# Side-chain swaps in a minibinder against a minor fimbrial subunit

The target is a minor fimbrial subunit from Enterobacterales.

Target sequence: MYKNSLSAALLAFALAITSTSSQADSVVDFDGTLVEDPCTLAVGDQGENIVADFGTIIDKYLYTNGRSSQQSFTILLQDCDTSLGKTVSFIFRGVEDSDQPGLLALDATSGATGVAVAITNADGTPLPLNEASELANLNDGDNQISFQAFVQASSTAITNNAITLGEFSATATFEMEYE

Starting binder sequence: GGFTEAEKKRMERMMENFIEDIKMIKDVMKDYKKKEDEGDFDEEDEKDMEDLELELAKIVENYLKQMMQMAKKNGDPEFVKLMIAKFYAALLLI

Structure prediction before any mutation:
Amino acid sequence: MYKNSLSAALLAFALAITSTSSQADSVVDFDGTLVEDPCTLAVGDQGENIVADFGTIIDKYLYTNGRSSQQSFTILLQDCDTSLGKTVSFIFRGVEDSDQPGLLALDATSGATGVAVAITNADGTPLPLNEASELANLNDGDNQISFQAFVQASSTAITNNAITLGEFSATATFEMEYE
Amino acid sequence: GGFTEAEKKRMERMMENFIEDIKMIKDVMKDYKKKEDEGDFDEEDEKDMEDLELELAKIVENYLKQMMQMAKKNGDPEFVKLMIAKFYAALLLI
């Protein structure tokens, strides 16, 4: 029954914890992936978990303009050492919207439909998912790298008057490439 | 120092985006102003207009933050002054 499945899941979780700790006597492949990065990504909402807040979006604004205004966000890289790398670019990963290739789909729990999230470089140049951003020059110490995002309605949703308003969220991860 | 040519081009594109956002919100506000002038302006329209004014403030704040970040990075005070002047000229068109 459901209670037996929950107890089994808890036991499996406990066994997995002990298994990983008892099997952690060797370094497998992480020496290659743990290569010293030029910078340390800030923890929390300045690095690991970036939040862009679009506030209230008026449907007439989307129908008139096709998109919301832009909201900037920054990623804080700490303790950068330019002897290890002089530039950085970002690649954003996530679920692509089915109607708008390259744009970030809303999370499945969102109430809004007919829209997706566009990400751009700081200057507004489009930055599709899975493509590298413009290079940013690094200085020694802390660096803030800026991007922008906006909500874009699909042309289909606009033509069919099919934008549904509601609360929404979208989730992306990102990777950094140093040079 | 100063800014590289690539940095200047990015700043110019940022200004173009700011101007576009200003034009976009002015277009929507014009529709509401027309409704107000015609006496067809209800409570929902008032709320929408309040939200648009907050959005305009966010647009201005967004651009100012970006300009401040660029000024801190590699100061070229004459180029920054030019960008600020263009920013204010755009606001005067509202």
């Amino acid at each position: 029954m459901y209670k037996n499945s929950l107890s089994a899941a808890l036991l499996a979780f406990a066994l997995a914890i002990t298994s990983t700790s008892s099997q952690a006597d060797s370094v497998v492949d992480f020496d290659g992936t743990l290569v010293e990065d030029p910078c340390t990504l800030a923890v929390g909402d300045q690095g690991e978990n970036i939040v862009a807040d679009f506030g209230t979006i008026i449907d007439k604004y989307l129908y008139t303009n096709g998109r919301s205004s832009q909201q900037s966000f920054t990623i804080l890289l700490q303790d950068c050492d330019t002897s290890l790398g002089k530039t950085v670019s970002f690649i954003f990963r996530g679920v692509e919207d089915s109607d708008q290739p390259g744009l970030l789909a809303l999370d499945a729990t969102s109430g809004a439909t007919g829209v997706a999230v566009a990400i751009t470089n700081a200057d507004g140049t489009p930055l599709p998912l899975n493509e590298a951003s413009e290079l940013a020059n690094l200085n020694d110490g802390d660096n803030q790298i800026s991007f922008q995002a906006f909500v874009q309605a699909s042309s289909t949703a606009i033509t069919n008057n099919a934008i549904t308003l509601g609360e929404f969220s979208a989730t992306a991860t990102f990777e950094m490439e140093y040079e | 120092g100063g800014f590289t040519e690539a940095e200047k081009k990015r700043m110019e594109r940022m200004m173009e985006n700011f101007i576009e956002d200003i034009k976009m919100i002015k277009d929507v506000m014009k529709d509401y102003k027309k409704k107000e002038d015609e006496g067809d302006f209800d409570e929902e329209d008032e709320k929408d207009m309040e939200d648009l004014e907050l959005e305009l403030a966010k647009i201005v704040e967004n651009y100012l933050k970006q300009m401040m970040q660029m000024a801190k990075k590699n100061g070229d005070p004459e180029f920054v002054k030019l960008m600020i002047a263009k920013f204010y000229a755009a606001l005067l068109l509202i």

All structures and binding changes here are computed predictions, not laboratory measurements.

## 1. I25V

Problem: Tag the binder's I25V mutant with one prediction relative to the starting design: better, worse, tie.

Solution: Better. In binder helix 1, both I25 and V25 rest against target Y61. Valine keeps this hydrophobic contact with one carbon fewer and may fit the ring more comfortably, though the contacts alone do not explain the gain. This mutant becomes the reference, the design on which later swaps are made and judged until a better one replaces it.

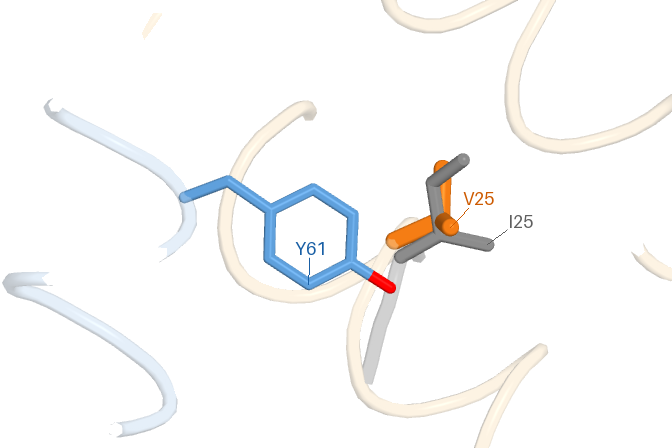
Binder swap I25V beside target Y61, with the old side chain gray, the new one orange and the target blue. Here and below, any dashes link polar atoms that lie close in one sampled model; the text counts only contacts that most of the models share.

## 2. Q69N

Problem: Rate Q69N for predicted binding: helps, hurts, or neutral?

Solution: Neutral. Q69, in binder helix 2, hydrogen-bonds to target Q144 and S146. The shorter asparagine only grazes these residues and target T74, and the binder shifts position. Those hydrogen bonds appear dispensable. The reference is unchanged.

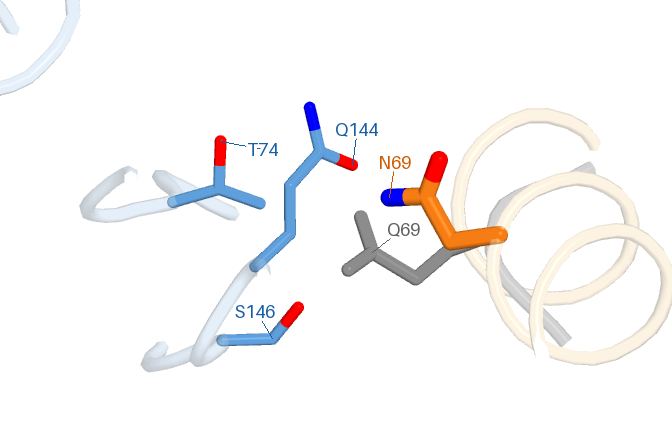
Binder swap Q69N with target T74, Q144 and S146.

## 3. F87Y

Problem: Is predicted binding to the target preserved, improved, or reduced following F87Y?

Solution: Preserved. Neither ring at this position in binder helix 3 makes lasting contact with the target, so the added hydroxyl has no evident partner there. The swap is not kept.

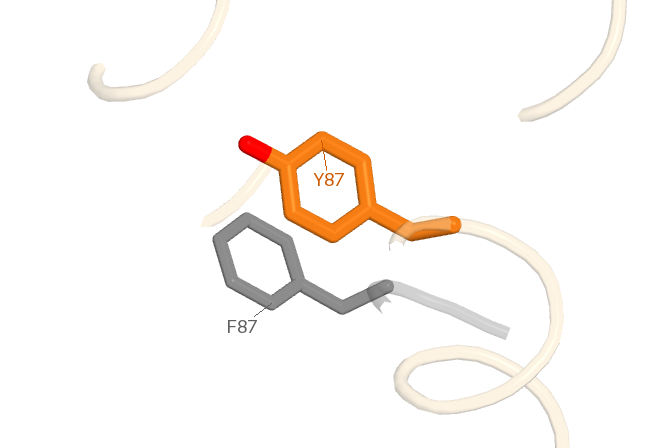
Binder swap F87Y, with no target residue near enough to draw.

## 4. Y32D

Problem: Can you tell whether Y32D improves or worsens modelled binding?

Solution: It worsens it. Y32, in binder helix 1, lies against target K60, and aspartate replaces that packing with a salt bridge. Binder D48 also pairs with K60, and binder K58 hydrogen-bonds to the backbone of target T56, while binder E20 loses its salt bridge to target R67.

The new charge pairs may be worth less than a broad ring covering the lysine's hydrocarbon stem, since exposed salt bridges compete with water. The reference keeps Y32.

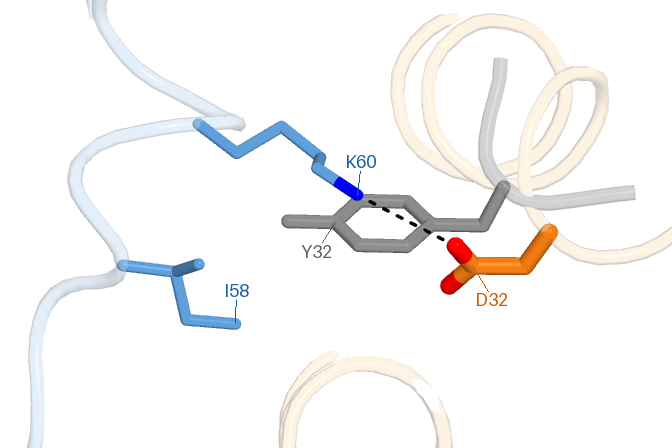
Binder swap Y32D with target I58 and K60.

## 5. D21W

Problem: Tag the D21W mutant with one prediction: better, worse, tie.

Solution: Worse, by a wide margin. D21, in binder helix 1, forms a salt bridge with target R67, touches S69 and hydrogen-bonds to the backbone of Q70. With tryptophan, the binder cannot be placed reliably, so its new contacts are unknown. A large neutral ring probably cannot replace a small carboxylate against this polar target loop. D21 stays.

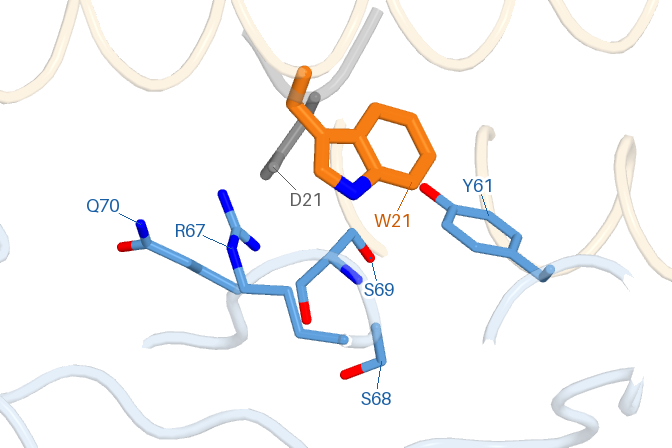
Binder swap D21W, overlaid on the reference pose, with target Y61, R67, S68, S69 and Q70.

## 6. I59V

Problem: Rate I59V for predicted binding: helps, hurts, or neutral?

Solution: It helps greatly. I59, in binder helix 2, presses against target S69, whereas valine only brushes it. The binder settles into a shifted position, where its F18 meets target Q70 and Q148 and its D21 nestles against Q70. Binder E20 loses its salt bridge to target R67, and binder N62 gives up packing against target Q71 and a hydrogen bond to the S72 backbone.

Trimming the side chain plausibly lets helix 1 sit better around target Q70. This mutant, carrying I25V and I59V, becomes the reference.

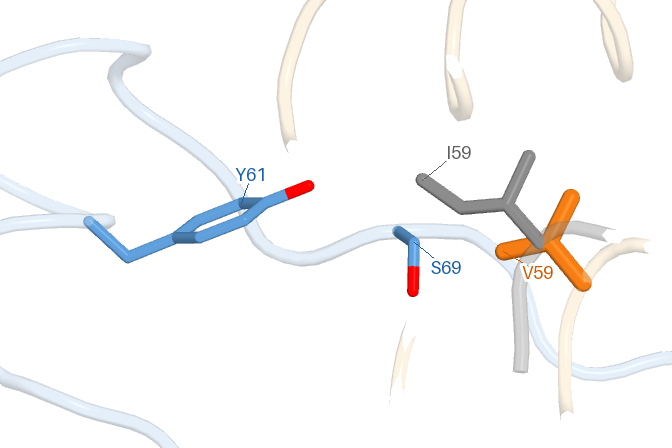
Binder swap I59V with target Y61 and S69.

## 7. D48F

Problem: Is predicted binding preserved, improved, or reduced following D48F?

Solution: Sharply reduced. D48, in binder helix 2, sits against target I58. Phenylalanine reaches both I58 and K60, but the binder moves. Its N17 gains a hydrogen bond to target Q70 and its D45 a salt bridge to K60. Meanwhile, binder R10 leaves target D123, and binder M24 loses both its packing against target Y61 and its backbone hydrogen bond to N65.

A ring beside an isoleucine looks attractive locally, but its bulk may lever helix 1 out of place. The swap is dropped.

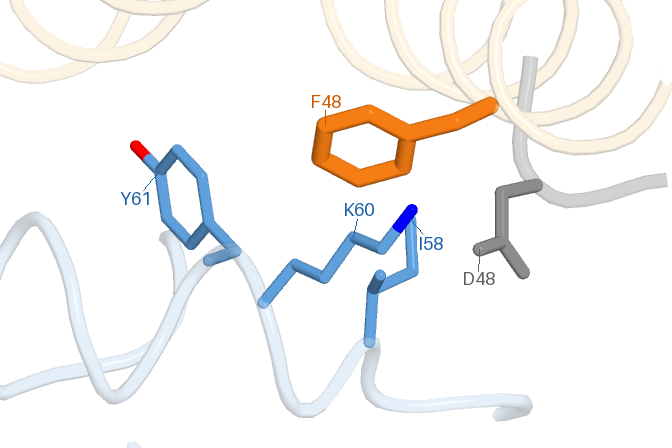
Binder swap D48F with target I58, K60 and Y61.

## 8. M14T

Problem: Can you tell whether M14T improves or worsens computed binding?

Solution: It worsens it. M14, in binder helix 1, reaches target A122, while threonine touches D123 instead. Binder N62 gains contact with target S72, but binder F18 leaves target Q70 and binder Q66 loses its hydrogen bond to target S146. A short, polar side chain seems a poor substitute for methionine's flexible, nonpolar reach. M14 remains.

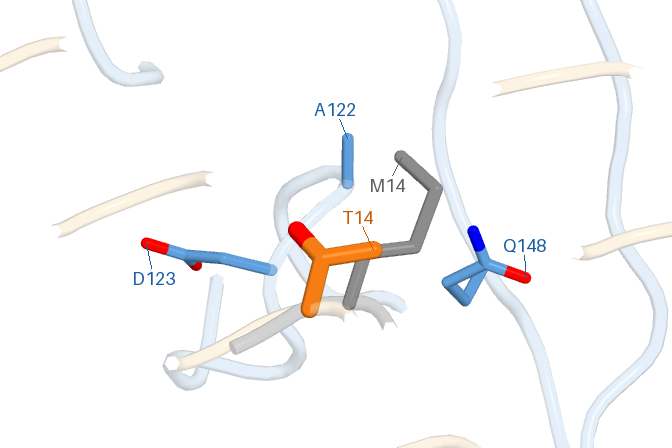
Binder swap M14T with target A122, D123 and Q148.

## 9. K47R

Problem: Tag the K47R mutant with one prediction: better, worse, tie.

Solution: Tie. The swap conserves a positive charge in binder helix 2, and neither side chain engages the target consistently. The reference stands.

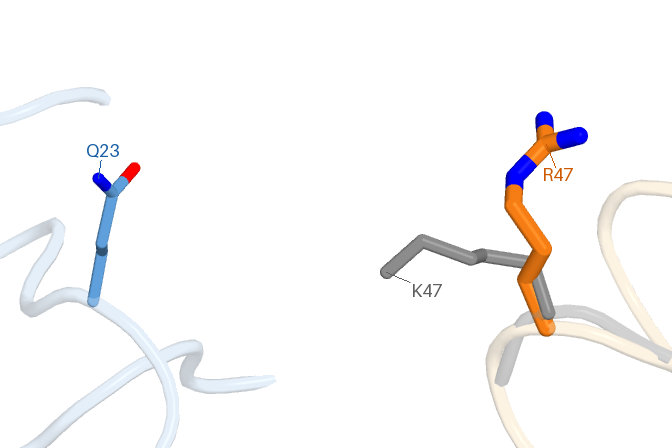
Binder swap K47R with target Q23.

## 10. R10S

Problem: Rate R10S for predicted binding: helps, hurts, or neutral?

Solution: Neutral. R10, in binder helix 1, leans on target D123. Serine keeps that contact and adds a hydrogen bond, while binder F18 loses touch with target Q70. The changes may offset each other, and a long, positive side chain does not seem essential here. The swap is not carried forward.

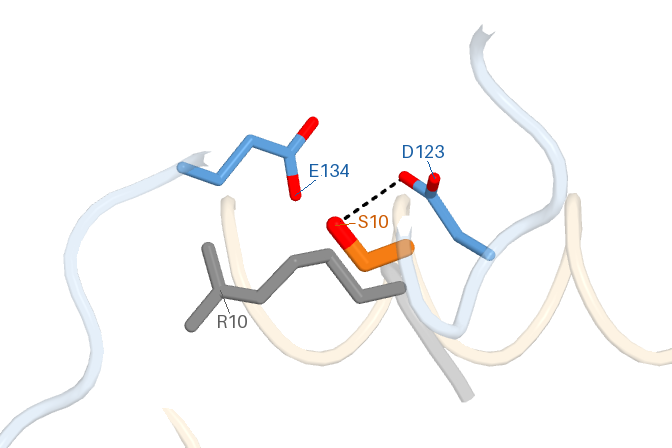
Binder swap R10S with target D123 and E134.

## 11. N62D

Problem: Is predicted binding preserved, improved, or reduced following N62D?

Solution: Preserved. N62, in binder helix 2, hydrogen-bonds to target Q71. Aspartate turns to the neighbouring S72, lying against it and hydrogen-bonding to both its backbone and side chain. This target strand apparently accepts either small polar residue, and the extra bonding brings no net gain. The reference keeps N62.

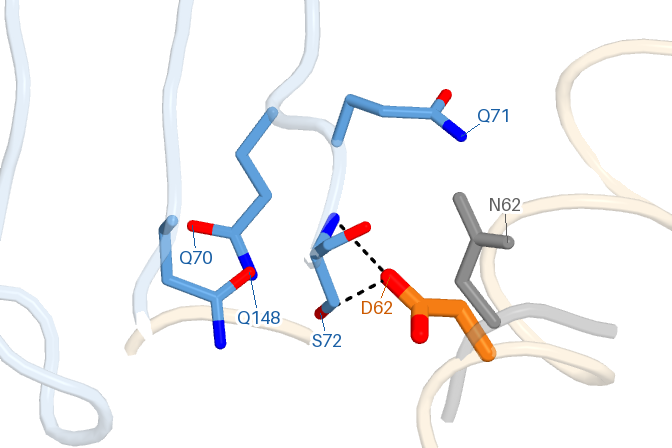
Binder swap N62D with target Q70, Q71, S72 and Q148.

## 12. L56F

Problem: Can you tell whether L56F improves or worsens modelled binding?

Solution: It worsens it greatly. L56, in binder helix 2, has no persistent partner on the target. Phenylalanine contacts target L10 and I58, but with the binder docked in a different way. The larger ring may disturb the packing of the binder's helices or their seat on the target, outweighing its new hydrophobic contacts. L56 stays.

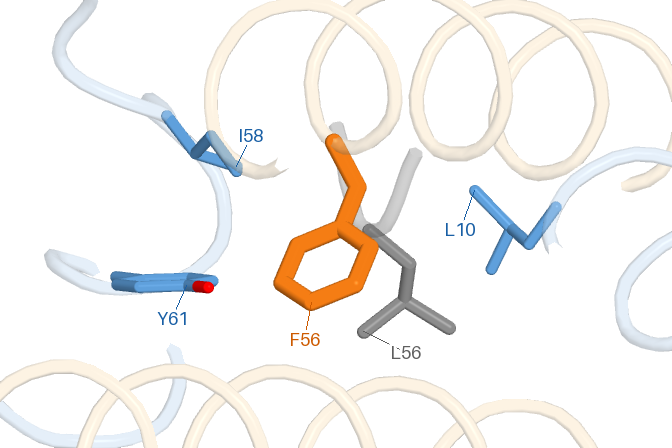
Binder swap L56F, with the old binder overlaid on the new pose, beside target L10, I58 and Y61.

## 13. A57F

Problem: Tag the A57F mutant with one prediction: better, worse, tie.

Solution: Worse. A57, in binder helix 2, lightly touches target F13. The new ring finds no stable contact, even with that aromatic neighbour, and binder F18 loses target Q70. Since R10S loses the same F18 contact at no evident cost, the contacts do not fully explain the decline. The swap is discarded.

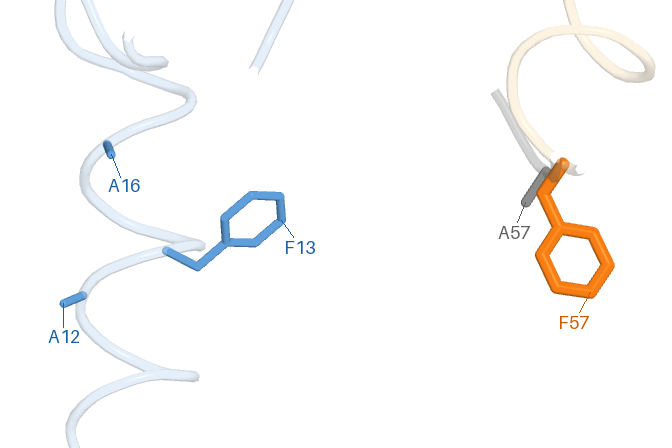
Binder swap A57F with target A12, F13 and A16.

## 14. D51S

Problem: Rate D51S for predicted binding: helps, hurts, or neutral?

Solution: Neutral. D51, in binder helix 2, only skims target T56 and I58, and serine skims just I58. With so little contact, the negative charge seems to contribute little. The reference is unchanged.

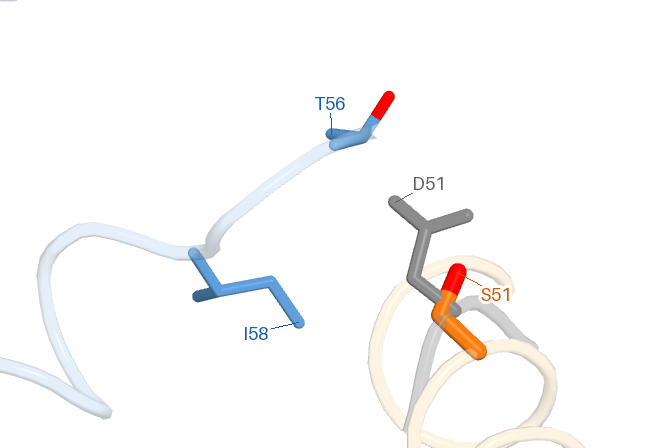
Binder swap D51S with target T56 and I58.

## 15. M14A

Problem: Is predicted binding preserved, improved, or reduced following M14A?

Solution: Greatly reduced. Binder M14 touches target A122, but alanine holds no contact with the target, and the binder slides. Its R13 loses the salt bridge to target D123, and its F18 leaves Q70 and Q148. Gains from binder N17, E20 and N62, with target Q70, R67 and the S72 backbone respectively, do not compensate.

Together with the milder decline for threonine, this suggests that position 14 needs enough nonpolar length to brace this end of helix 1. M14 is retained.

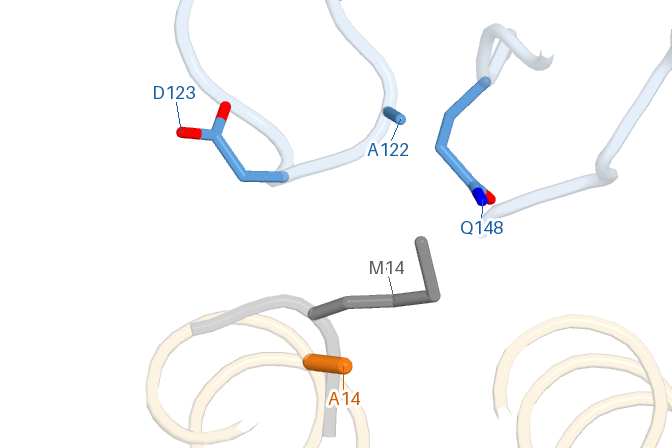
Binder swap M14A with target A122, D123 and Q148.

## 16. L91V

Problem: Can you tell whether L91V improves or worsens computed binding?

Solution: Neither; it looks neutral. In binder helix 3, neither leucine nor valine stays in contact with the target, and the smaller hydrophobic side chain seems tolerated. The reference stands.

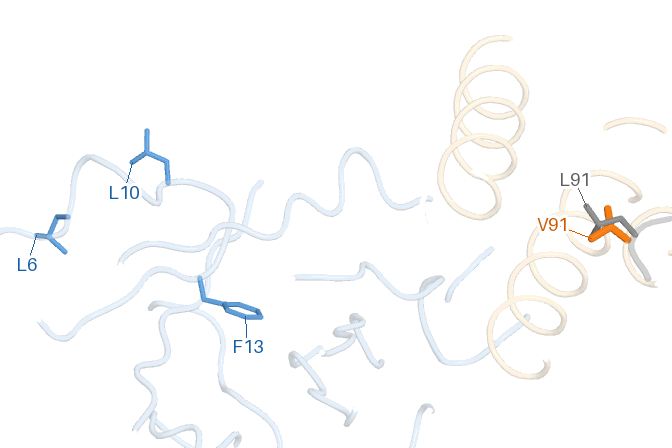
Binder swap L91V with target L6, L10 and F13.

## What this target wants from a binder

The best design carries I25V and I59V. It is predicted to bind far better than the starting design, with a confidently modelled interface.

Final binder sequence: GGFTEAEKKRMERMMENFIEDIKMVKDVMKDYKKKEDEGDFDEEDEKDMEDLELELAKVVENYLKQMMQMAKKNGDPEFVKLMIAKFYAALLLI

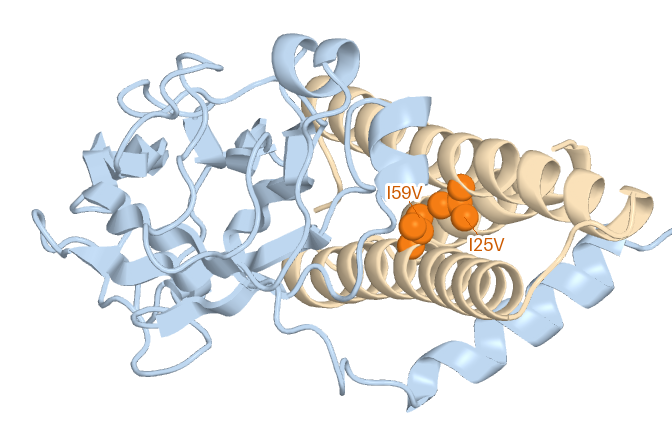
The whole final complex, with the target pale blue, the binder pale orange and the side chains that differ from the start as orange spheres.

The predictions favor a nonpolar patch around target Y61, supplied by binder M24, V25, V28 and L52, with Y32 lying along target K60. Beside it, they favor a small acid at binder position 21 to meet target R67 and Q70. At binder position 14, they favor methionine's long, nonpolar reach to target A122. Binder R13 pairs with target D123 and binder F18 covers Q70 and Q148, though neither position is tested directly.

Valine is favored over isoleucine at binder positions 25 and 59, especially at 59, facing target S69. Polar binder residues 62, 66 and 69 line the target's strands, and the conservative swaps at 62 and 69 make little predicted difference, as do those tried at 10, 47, 51, 87 and 91.

The predictions argue against bulky aromatics at binder positions 21, 48, 56 and 57, against shortening M14, and against trading Y32 for an acid. A new local contact is not enough: what seems to count is whether the whole binder stays well seated.